# Fitting a minibinder to a MarR family regulator

A protein surface rich in polar and charged side chains poses a chemical problem: water already satisfies those groups, and a binder must compensate for the water it displaces. The site here mixed glutamines, histidines and charged residues with scattered hydrocarbon. It belonged to a DNA-binding MarR family transcriptional regulator from Thermosporothrix.

Target sequence: MQSREQLVAHFEQVLHEHIQCVNQRNRSLVEQTGLTVPQAKVIEALIGFPEGCSMNTLSHRIGQSCASLTGLVDRLVKVGLVSRVPDIHDRRVVLVSLTAEGRVCVNELERLRKSSFVNDLQDFTAEELLQFASLLQKFSQRIQQGITVESAGKQGTAV

The starting binder had 84 residues and three helices: FHLFGWDDQELISIAYYKAREYKKFKAEGNDEGADNVRKIMQSLLSMLKDALQDYEDDADDDDAGNDIIIQLRSAVELLEEVLR

Predicted starting complex, target first:
């Protein structure tokens, strides 16, 4: 890899391969809980809504139509992980919320993910972890600087 | 907690973008650029197939025509055609 363009292209390839690994690990962890991946996405989205949320809100959070989500939610209700309840402030609105069993299930998944993350890093030395964190920070700082310069340029660098 | 993961809609969007980029490099005769994008599309295709299988495994007969399944299937077909 001699050219900078070739090195950047290689880095992009490595990032996509890493994302593929992350997705495969997540799939494996979700399967250990007995959920399907789509079911886990619903359960996890509901963590952010302790009192529940409308189907429309859930649809926007997950990026699926309400029609598409209805079957998923129905199946989760049947297994007792999710419930539909009227909103106490507007009984015409139906909220989707985690049951107590749903909260246990998502907490198990969170513990599996944390344990998996720690384990995936166990073969790194302390020096390697520090260097990896430093390089990620450098990358993040450069991205943030680009956002800041772009915003300043839009505010009228007159020349 | 998903370090650098893509959700399904992002994955679909990136697949269409990379397919257009590949076709552009091929039209320009840029073999090195095309080869680099081809490798990325192979990774995307693997992720799209896994996601499609997950939704198909969850779906029952009442979910025929599910929007996300249709979108994932279309993205898989696009990448398979482009990579043939």
């Amino acid at each position: 890899m001699q050219s900078r363009e070739q090195l950047v292209a290689h880095f992009e390839q490595v990032l996509h391969e890493h994302i593929q690994c992350v997705n495969q690990r997540n799939r494996s962890l979700v399967e250990q809980t007995g959920l399907t991946v789509p079911q886990a996405k619903v359960i996890e989205a509901l963590i952010g809504f302790p009192e529940g949320c409308s189907m429309n809100t859930l649809s926007h959070r997950i990026g699926q139509s309400c029609a598409s989500l209805t079957g998923l939610v129905d199946r989760l209700v049947k297994v007792g992980l999710v419930s539909r309840v009227p909103d106490i402030h507007d009984r015409r609105v139906v909220l989707v919320s985690l049951t107590a069993e749903g909260r246990v299930c998502v907490n198990e998944l969170e513990r599996l993910r944390k344990s998996s993350f720690v384990n995936d890093l166990q073969d790194f030395t302390a020096e390697e972890l520090l260097q990896f964190a430093s390089l990620l920070q450098k990358f993040s700082q450069r991205i943030q600087q680009g956002i800041t310069v772009e915003s300043a340029g839009k505010q009228g660098t007159a020349v | 907690f998903h370090l650098f993961g893509w959700d399904d809609q992002e994955l679909i969007s990136i697949a269409y973008y990379k397919a257009r980029e590949y076709k552009k490099f091929k039209a320009e005769g840029n073999d090195e650029g095309a080869d680099n994008v081809r490798k990325i599309m192979q990774s995307l295709l693997s992720m799209l197939k896994d996601a499609l299988q997950d939704y198909e495994d969850d779906a029952d007969d009442d979910d025929a025509g599910n929007d996300i399944i249709i979108q994932l299937r279309s993205a898989v077909e696009l990448l398979e055609e482009v990579l043939r």

All structures and outcomes were computed rather than measured, so every binding effect should be read as a prediction. Each variant carried substitutions in the binder and was compared with the working design, the best one up to that point.

## The binder's N-terminal loop and second helix

Swapping in H2Q and A59I left the binder a weaker predicted partner for the target. Binder H2 had packed against target R113 and hydrogen-bonded to it, while A59 had only grazed target R75. The variant gave no reliable model of the complex, so the loss could not be traced to particular contacts. The starting sequence remained the working design.

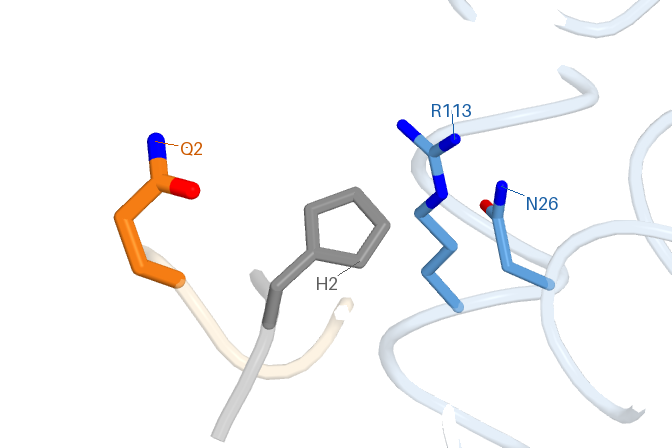
H2Q near target N26 and R113, with the old side chain gray, the new one orange and target residues blue. These views use one predicted model apiece and draw its polar contacts as dashes; some don't hold up in repeat predictions, and the text doesn't count them.

As I read the prediction, S43T with L44T was a non-event for binding. Binder S43 had hydrogen-bonded to target Q20, whereas threonine, with its extra methyl group, rested against target H16 and Q20. Position 44 stayed at the fringe of target H16. Modest packing may have offset the lost bond, and the pair was not kept.

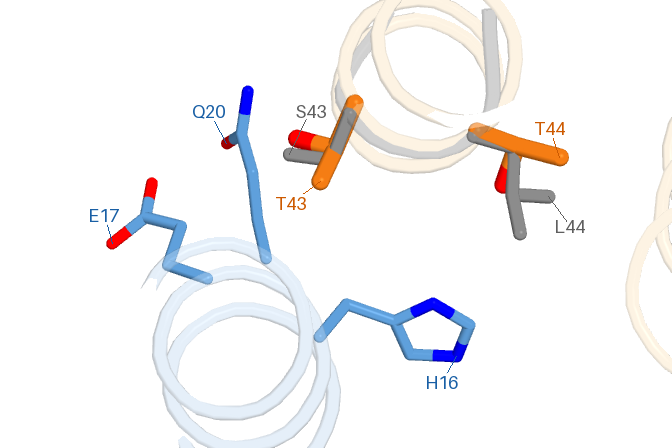
S43T and L44T with target H16, E17 and Q20.

In silico, F1L, L44S and D63E did not appreciably alter affinity. Leucine gave up the packing of binder F1 on target F117, but S44 gained a hydrogen bond to target H16. Binder E63, still acidic, preserved the salt bridge to target R75. The changes may have balanced, and none was retained.

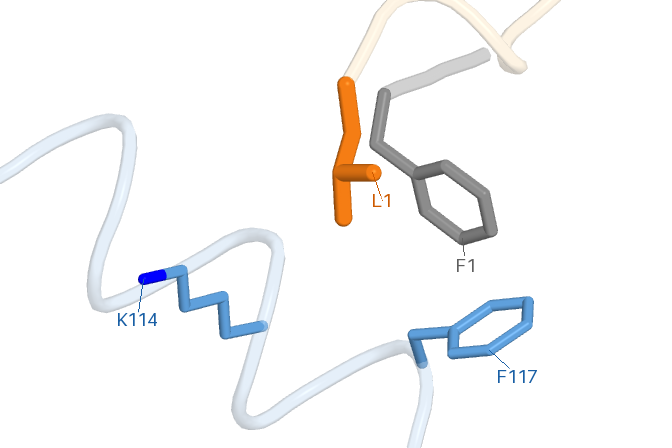
F1L near target K114 and F117.

Once S43I and I68H were in the sequence, predicted affinity was far higher. Binder I43 replaced the hydrogen bond to target Q20 with packing across target H16, E17 and Q20, and neighboring binder L44 now packed on target H16 too. Binder H68 lay against target Q64, as isoleucine had.

Polar side chains have ring faces and methylene groups that hydrocarbon can cover, and isoleucine plausibly did this better than serine or threonine. The contribution of H68 was not separated out, however. Both substitutions entered the working design.

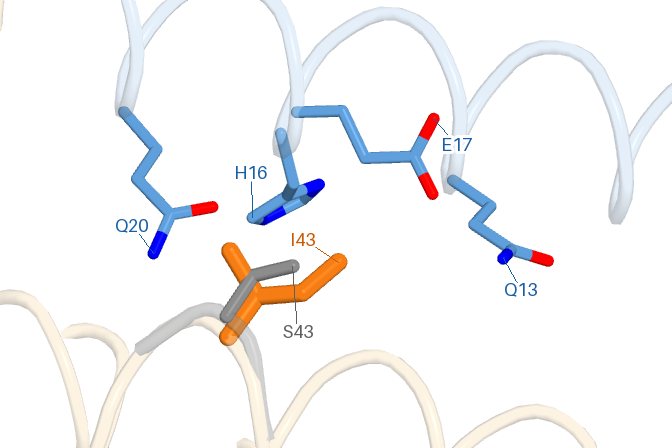
S43I with target Q13, H16, E17 and Q20.

For H2S, Q9N and I14V, the computed verdict was stabilizing for binding. Binder H2, by now only brushing target K41, became a serine that hydrogen-bonded to target N26. Binder N9 kept the bond to the backbone of target G63, and V14 remained peripheral.

Nearby, binder F1 gained packing on target R113, W6 a backbone hydrogen bond to target N23, and D7 a salt bridge to target K41, although I43 lost touch with target E17. The smaller side chains may have let the loop settle more closely. All three were carried forward.

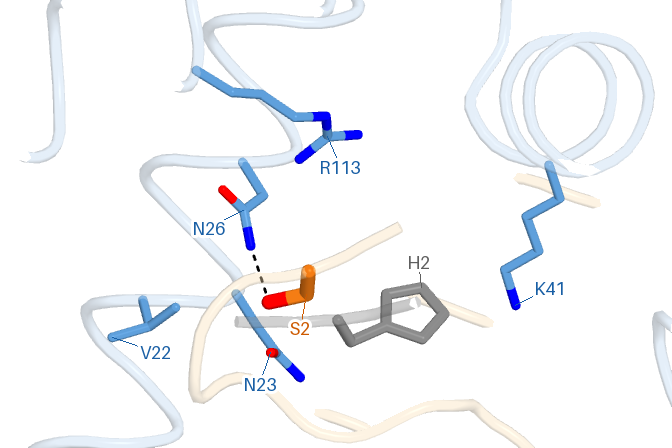
H2S among target V22, N23, N26, K41 and R113.

## Along the second helix and its flanking contacts

With L3E, Y55E and D67F, the working design was by far the better predicted binder. Binder L3 had packed on target F117, Y55 had packed on target P38 and Q64 while hydrogen-bonding to the latter, and D67 had bonded to target S65. No dependable pose emerged. Placing charges at packing positions and removing a polar partner could each have hurt.

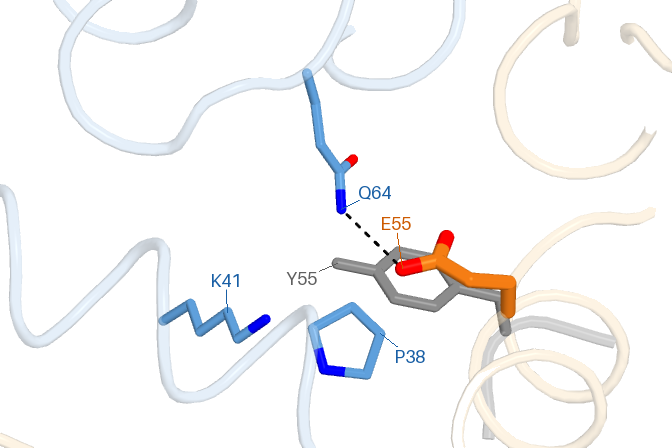
Y55E with target P38, K41 and Q64.

Introducing L44W and A59P left the binder much weaker in the prediction. Tryptophan reached target I19 as well as H16, but binder W6 lost target H16, N36 lost target A9, and D7 lost its bridge to target K41. Binder P59 made no lasting contact. The large ring may have crowded its neighbors, or proline may have constrained the loop after the second helix.

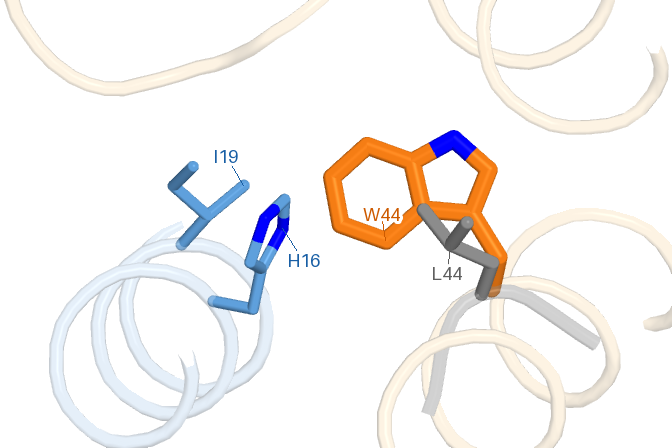
L44W beside target H16 and I19.

I took F1M, N36H and Q71R to be immaterial to modeled binding. Binder F1 had packed on target V37, K41, E44 and R113, a patch that methionine scarcely reached. Binder H36 retained target A9 and added packing and a hydrogen bond to target E12, perhaps in compensation. Position 71 stayed off the interface, and the working design stood.

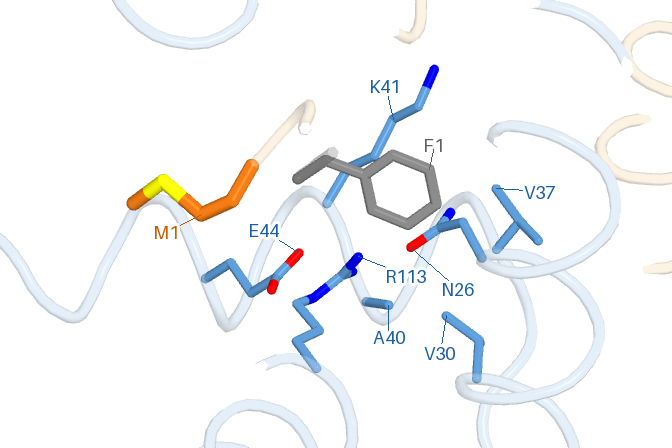
F1M with nearby target residues, including V37, K41, E44 and R113.

Computationally, D35E and N36H left affinity about where it was. Neither acid at binder position 35 held a contact, and H36 again bonded to target E12. That bond brought no evident benefit, possibly because water serves an exposed glutamate equally well.

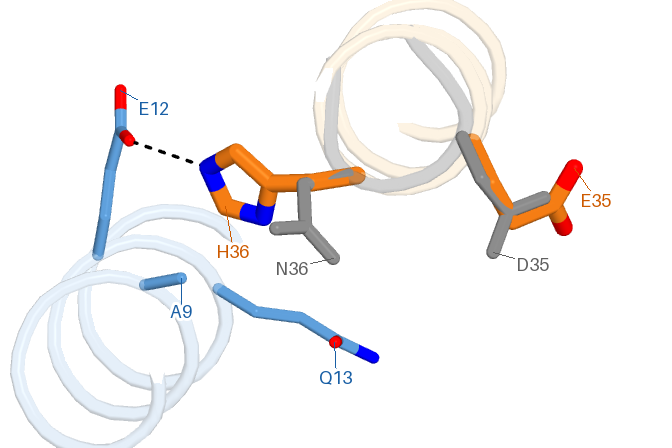
N36H and D35E near target A9, E12 and Q13.

With F1M and Y17A in place, expected affinity was essentially unchanged. Binder M1 made no persistent contact, and neither residue at binder position 17 did so. The phenylalanine at position 1 therefore seemed dispensable, despite its broad packing.

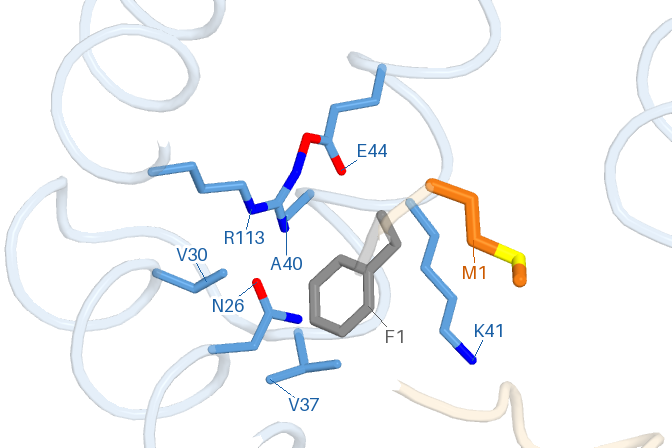
F1M beside the target patch around V37, K41, E44 and R113.

The combination of F1M, D50N and H68L was judged destabilizing for predicted binding. Binder M1 again disengaged, N50 stayed marginal near target R27, and L68 still packed on target Q64. Binder D7 lost target K41, and I40 lost target Q13. Since F1M had been tolerated, suspicion fell on the removal of the charge at 50 or the polar ring at 68, though the contacts did not settle which.

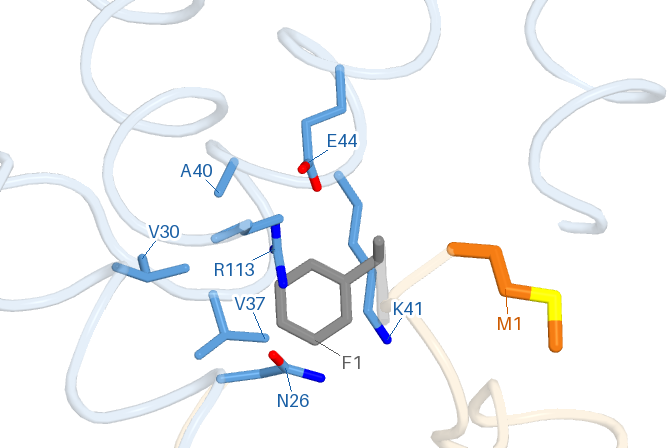
F1M near target N26, V30, V37, A40, K41, E44 and R113.

## Acidic and aromatic side chains across the interface

Against a variant with D8Q and Y55L, the working design was predicted to bind far better. Neutral glutamine could not sustain the salt bridge from binder D8 to target K41. Binder L55 still packed on target P38 but, lacking tyrosine's reach and hydroxyl, lost both packing and hydrogen bonding with target Q64. The bridge from binder D60 to target R75 also disappeared.

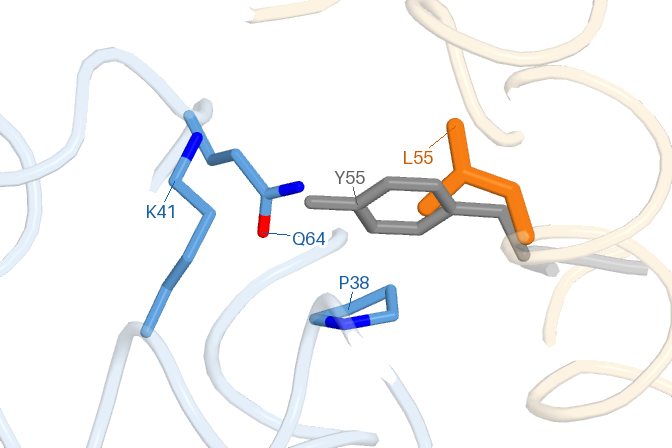
Y55L with target P38, K41 and Q64.

Exchanging in E32A and D67E produced an equally good binder in the model. Alanine abandoned the hydrogen bond from binder E32 to target Q6, while E67 kept the carboxylate's bond to target S65. Binder N66 and H68 gained hydrogen bonds with target S68. The bond to target Q6 appeared expendable, but neither substitution was adopted.

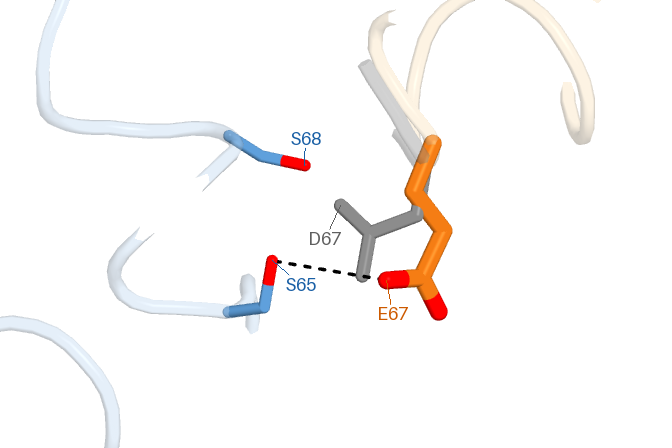
D67E beside target S65 and S68.

To my eye, S2E, D8Q and D60Y amounted to a loss for predicted binding. Binder position 2 left target N26, instead making a backbone hydrogen bond to target H18 and packing on target I19. Binder Q8 offered target K41 only a hydrogen bond, and Y60 forfeited the salt bridge to target R75. Either the shifted loop or the weakened charge pairing could have been responsible.

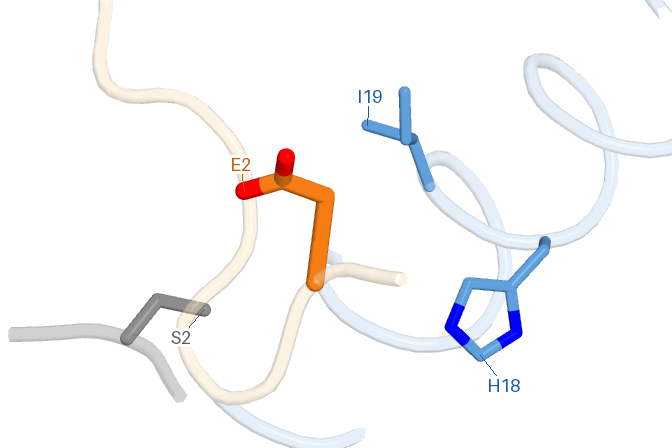
S2E near target H18 and I19, with the old binder laid onto the new pose.

In silico, D7E, D54E and Y55L lowered affinity sharply. The lengthened acids kept their salt bridges, binder E7 with target K41 and E54 with target R27. Binder L55 again lost target Q64, and D60 again lost target R75. Because the other substitutions were conservative, this repeated pattern implicated the missing tyrosine, although Y55L was never tested alone.

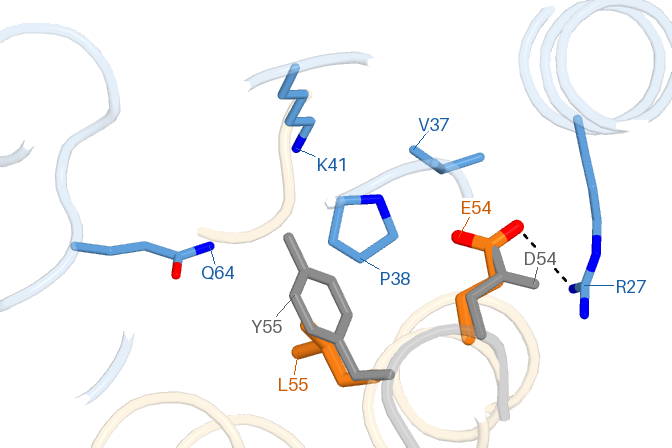
D54E and Y55L with target R27, V37, P38, K41 and Q64.

After W6F, S46T and D50S were introduced, computed affinity was much the same. Binder F6 lost target H16 but kept the packing on target I19 and the backbone bond to target N23, so a smaller ring apparently sufficed. Binder T46 gave up the hydrogen bond to target Q20, and S50 remained marginal. The tolerance of serine suggested that position 50 did not require a charge.

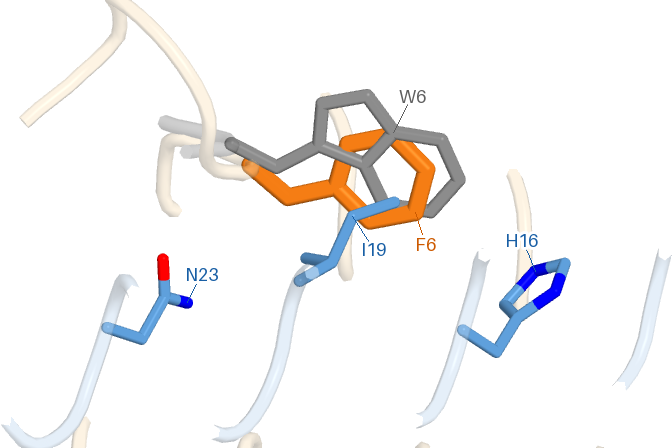
W6F with target H16, I19 and N23.

The modeled verdict on F1M, N36H and D58E was neutral for binding. Binder M1 and H36 behaved much as before. Binder E58 lost aspartate's hydrogen bond to target T36, added packing on target P38, L72 and R75, and kept the salt bridge and backbone bond to that arginine. Retaining the charge may have mattered more than side-chain length.

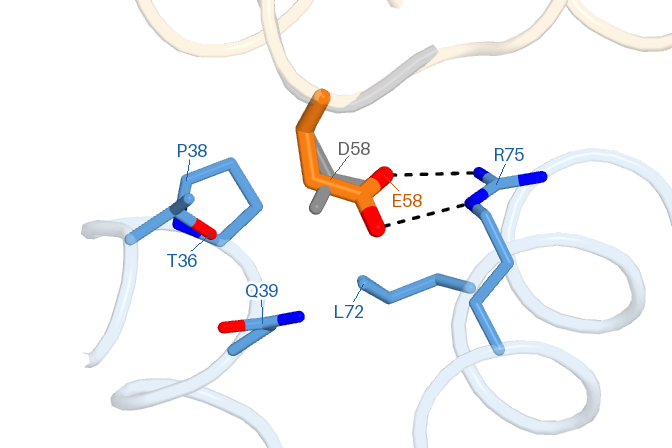
D58E among target T36, P38, Q39, L72 and R75.

With G5L and E32S, the working design was matched in predicted binding. Leucine packed on target I19 and V22, where glycine had offered little, and its backbone bonded to target N23. However, binder L3 lost target F117, D7 lost target K41, and S32 made no bond to target Q6. The loop seemed to trade contacts without net benefit, and the pair was set aside.

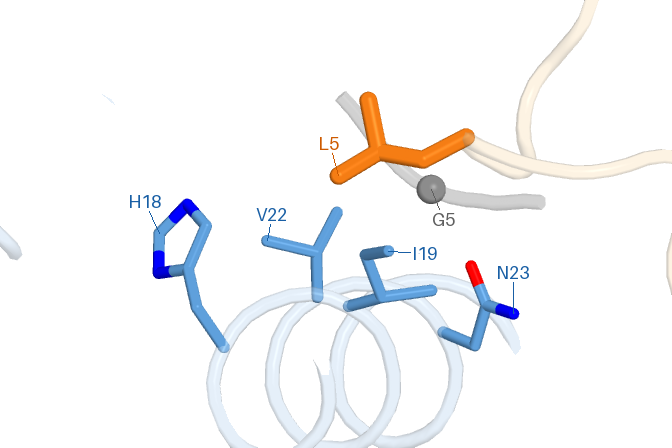
G5L with target H18, I19, V22 and N23.

## What this target wants from a binder

The best design overall combined S43I and I68H with H2S, Q9N and I14V. It was predicted to bind far better than the start, with a confidently modeled interface.

Final sequence: FSLFGWDDNELISVAYYKAREYKKFKAEGNDEGADNVRKIMQILLSMLKDALQDYEDDADDDDAGNDHIIQLRSAVELLEEVLR

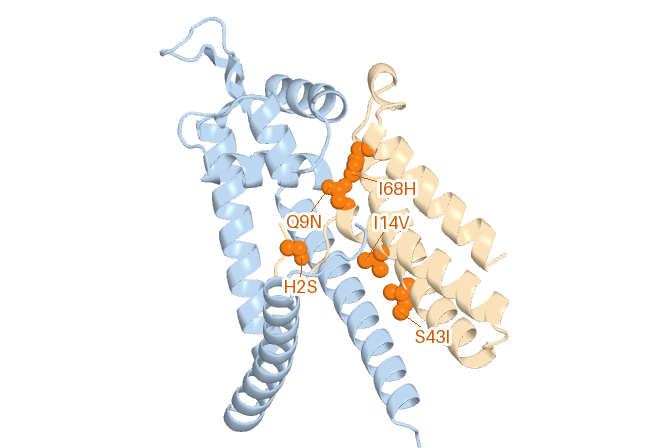
The final complex, with the target pale blue, the binder pale orange and side chains that differ from the start as orange spheres.

The predictions favored hydrocarbon along the target helix bearing H16, I19 and Q20, supplied by binder I40, I43, L44 and M47, with an aromatic ring at binder position 6. They also favored tyrosine at binder position 55, spanning target P38 and Q64, since every variant replacing it fared far worse. Histidine at 68 and a small polar residue at 2 belonged to the improved combinations, though neither was isolated.

Acidic binder side chains suited the target's basic groups: position 8 faced target K41, 54 faced target R27, and 58, 60 and 63 gathered around target R75. Glutamate was tolerated at 58 and 63, and binder positions 1, 32 and 36 were forgiving.

The modeled losses argued against replacing binder Y55, neutralizing D8 or D60, or combining great bulk at 44 with proline at 59. Added contacts alone, including new hydrogen bonds at the edges, did not reliably raise predicted affinity.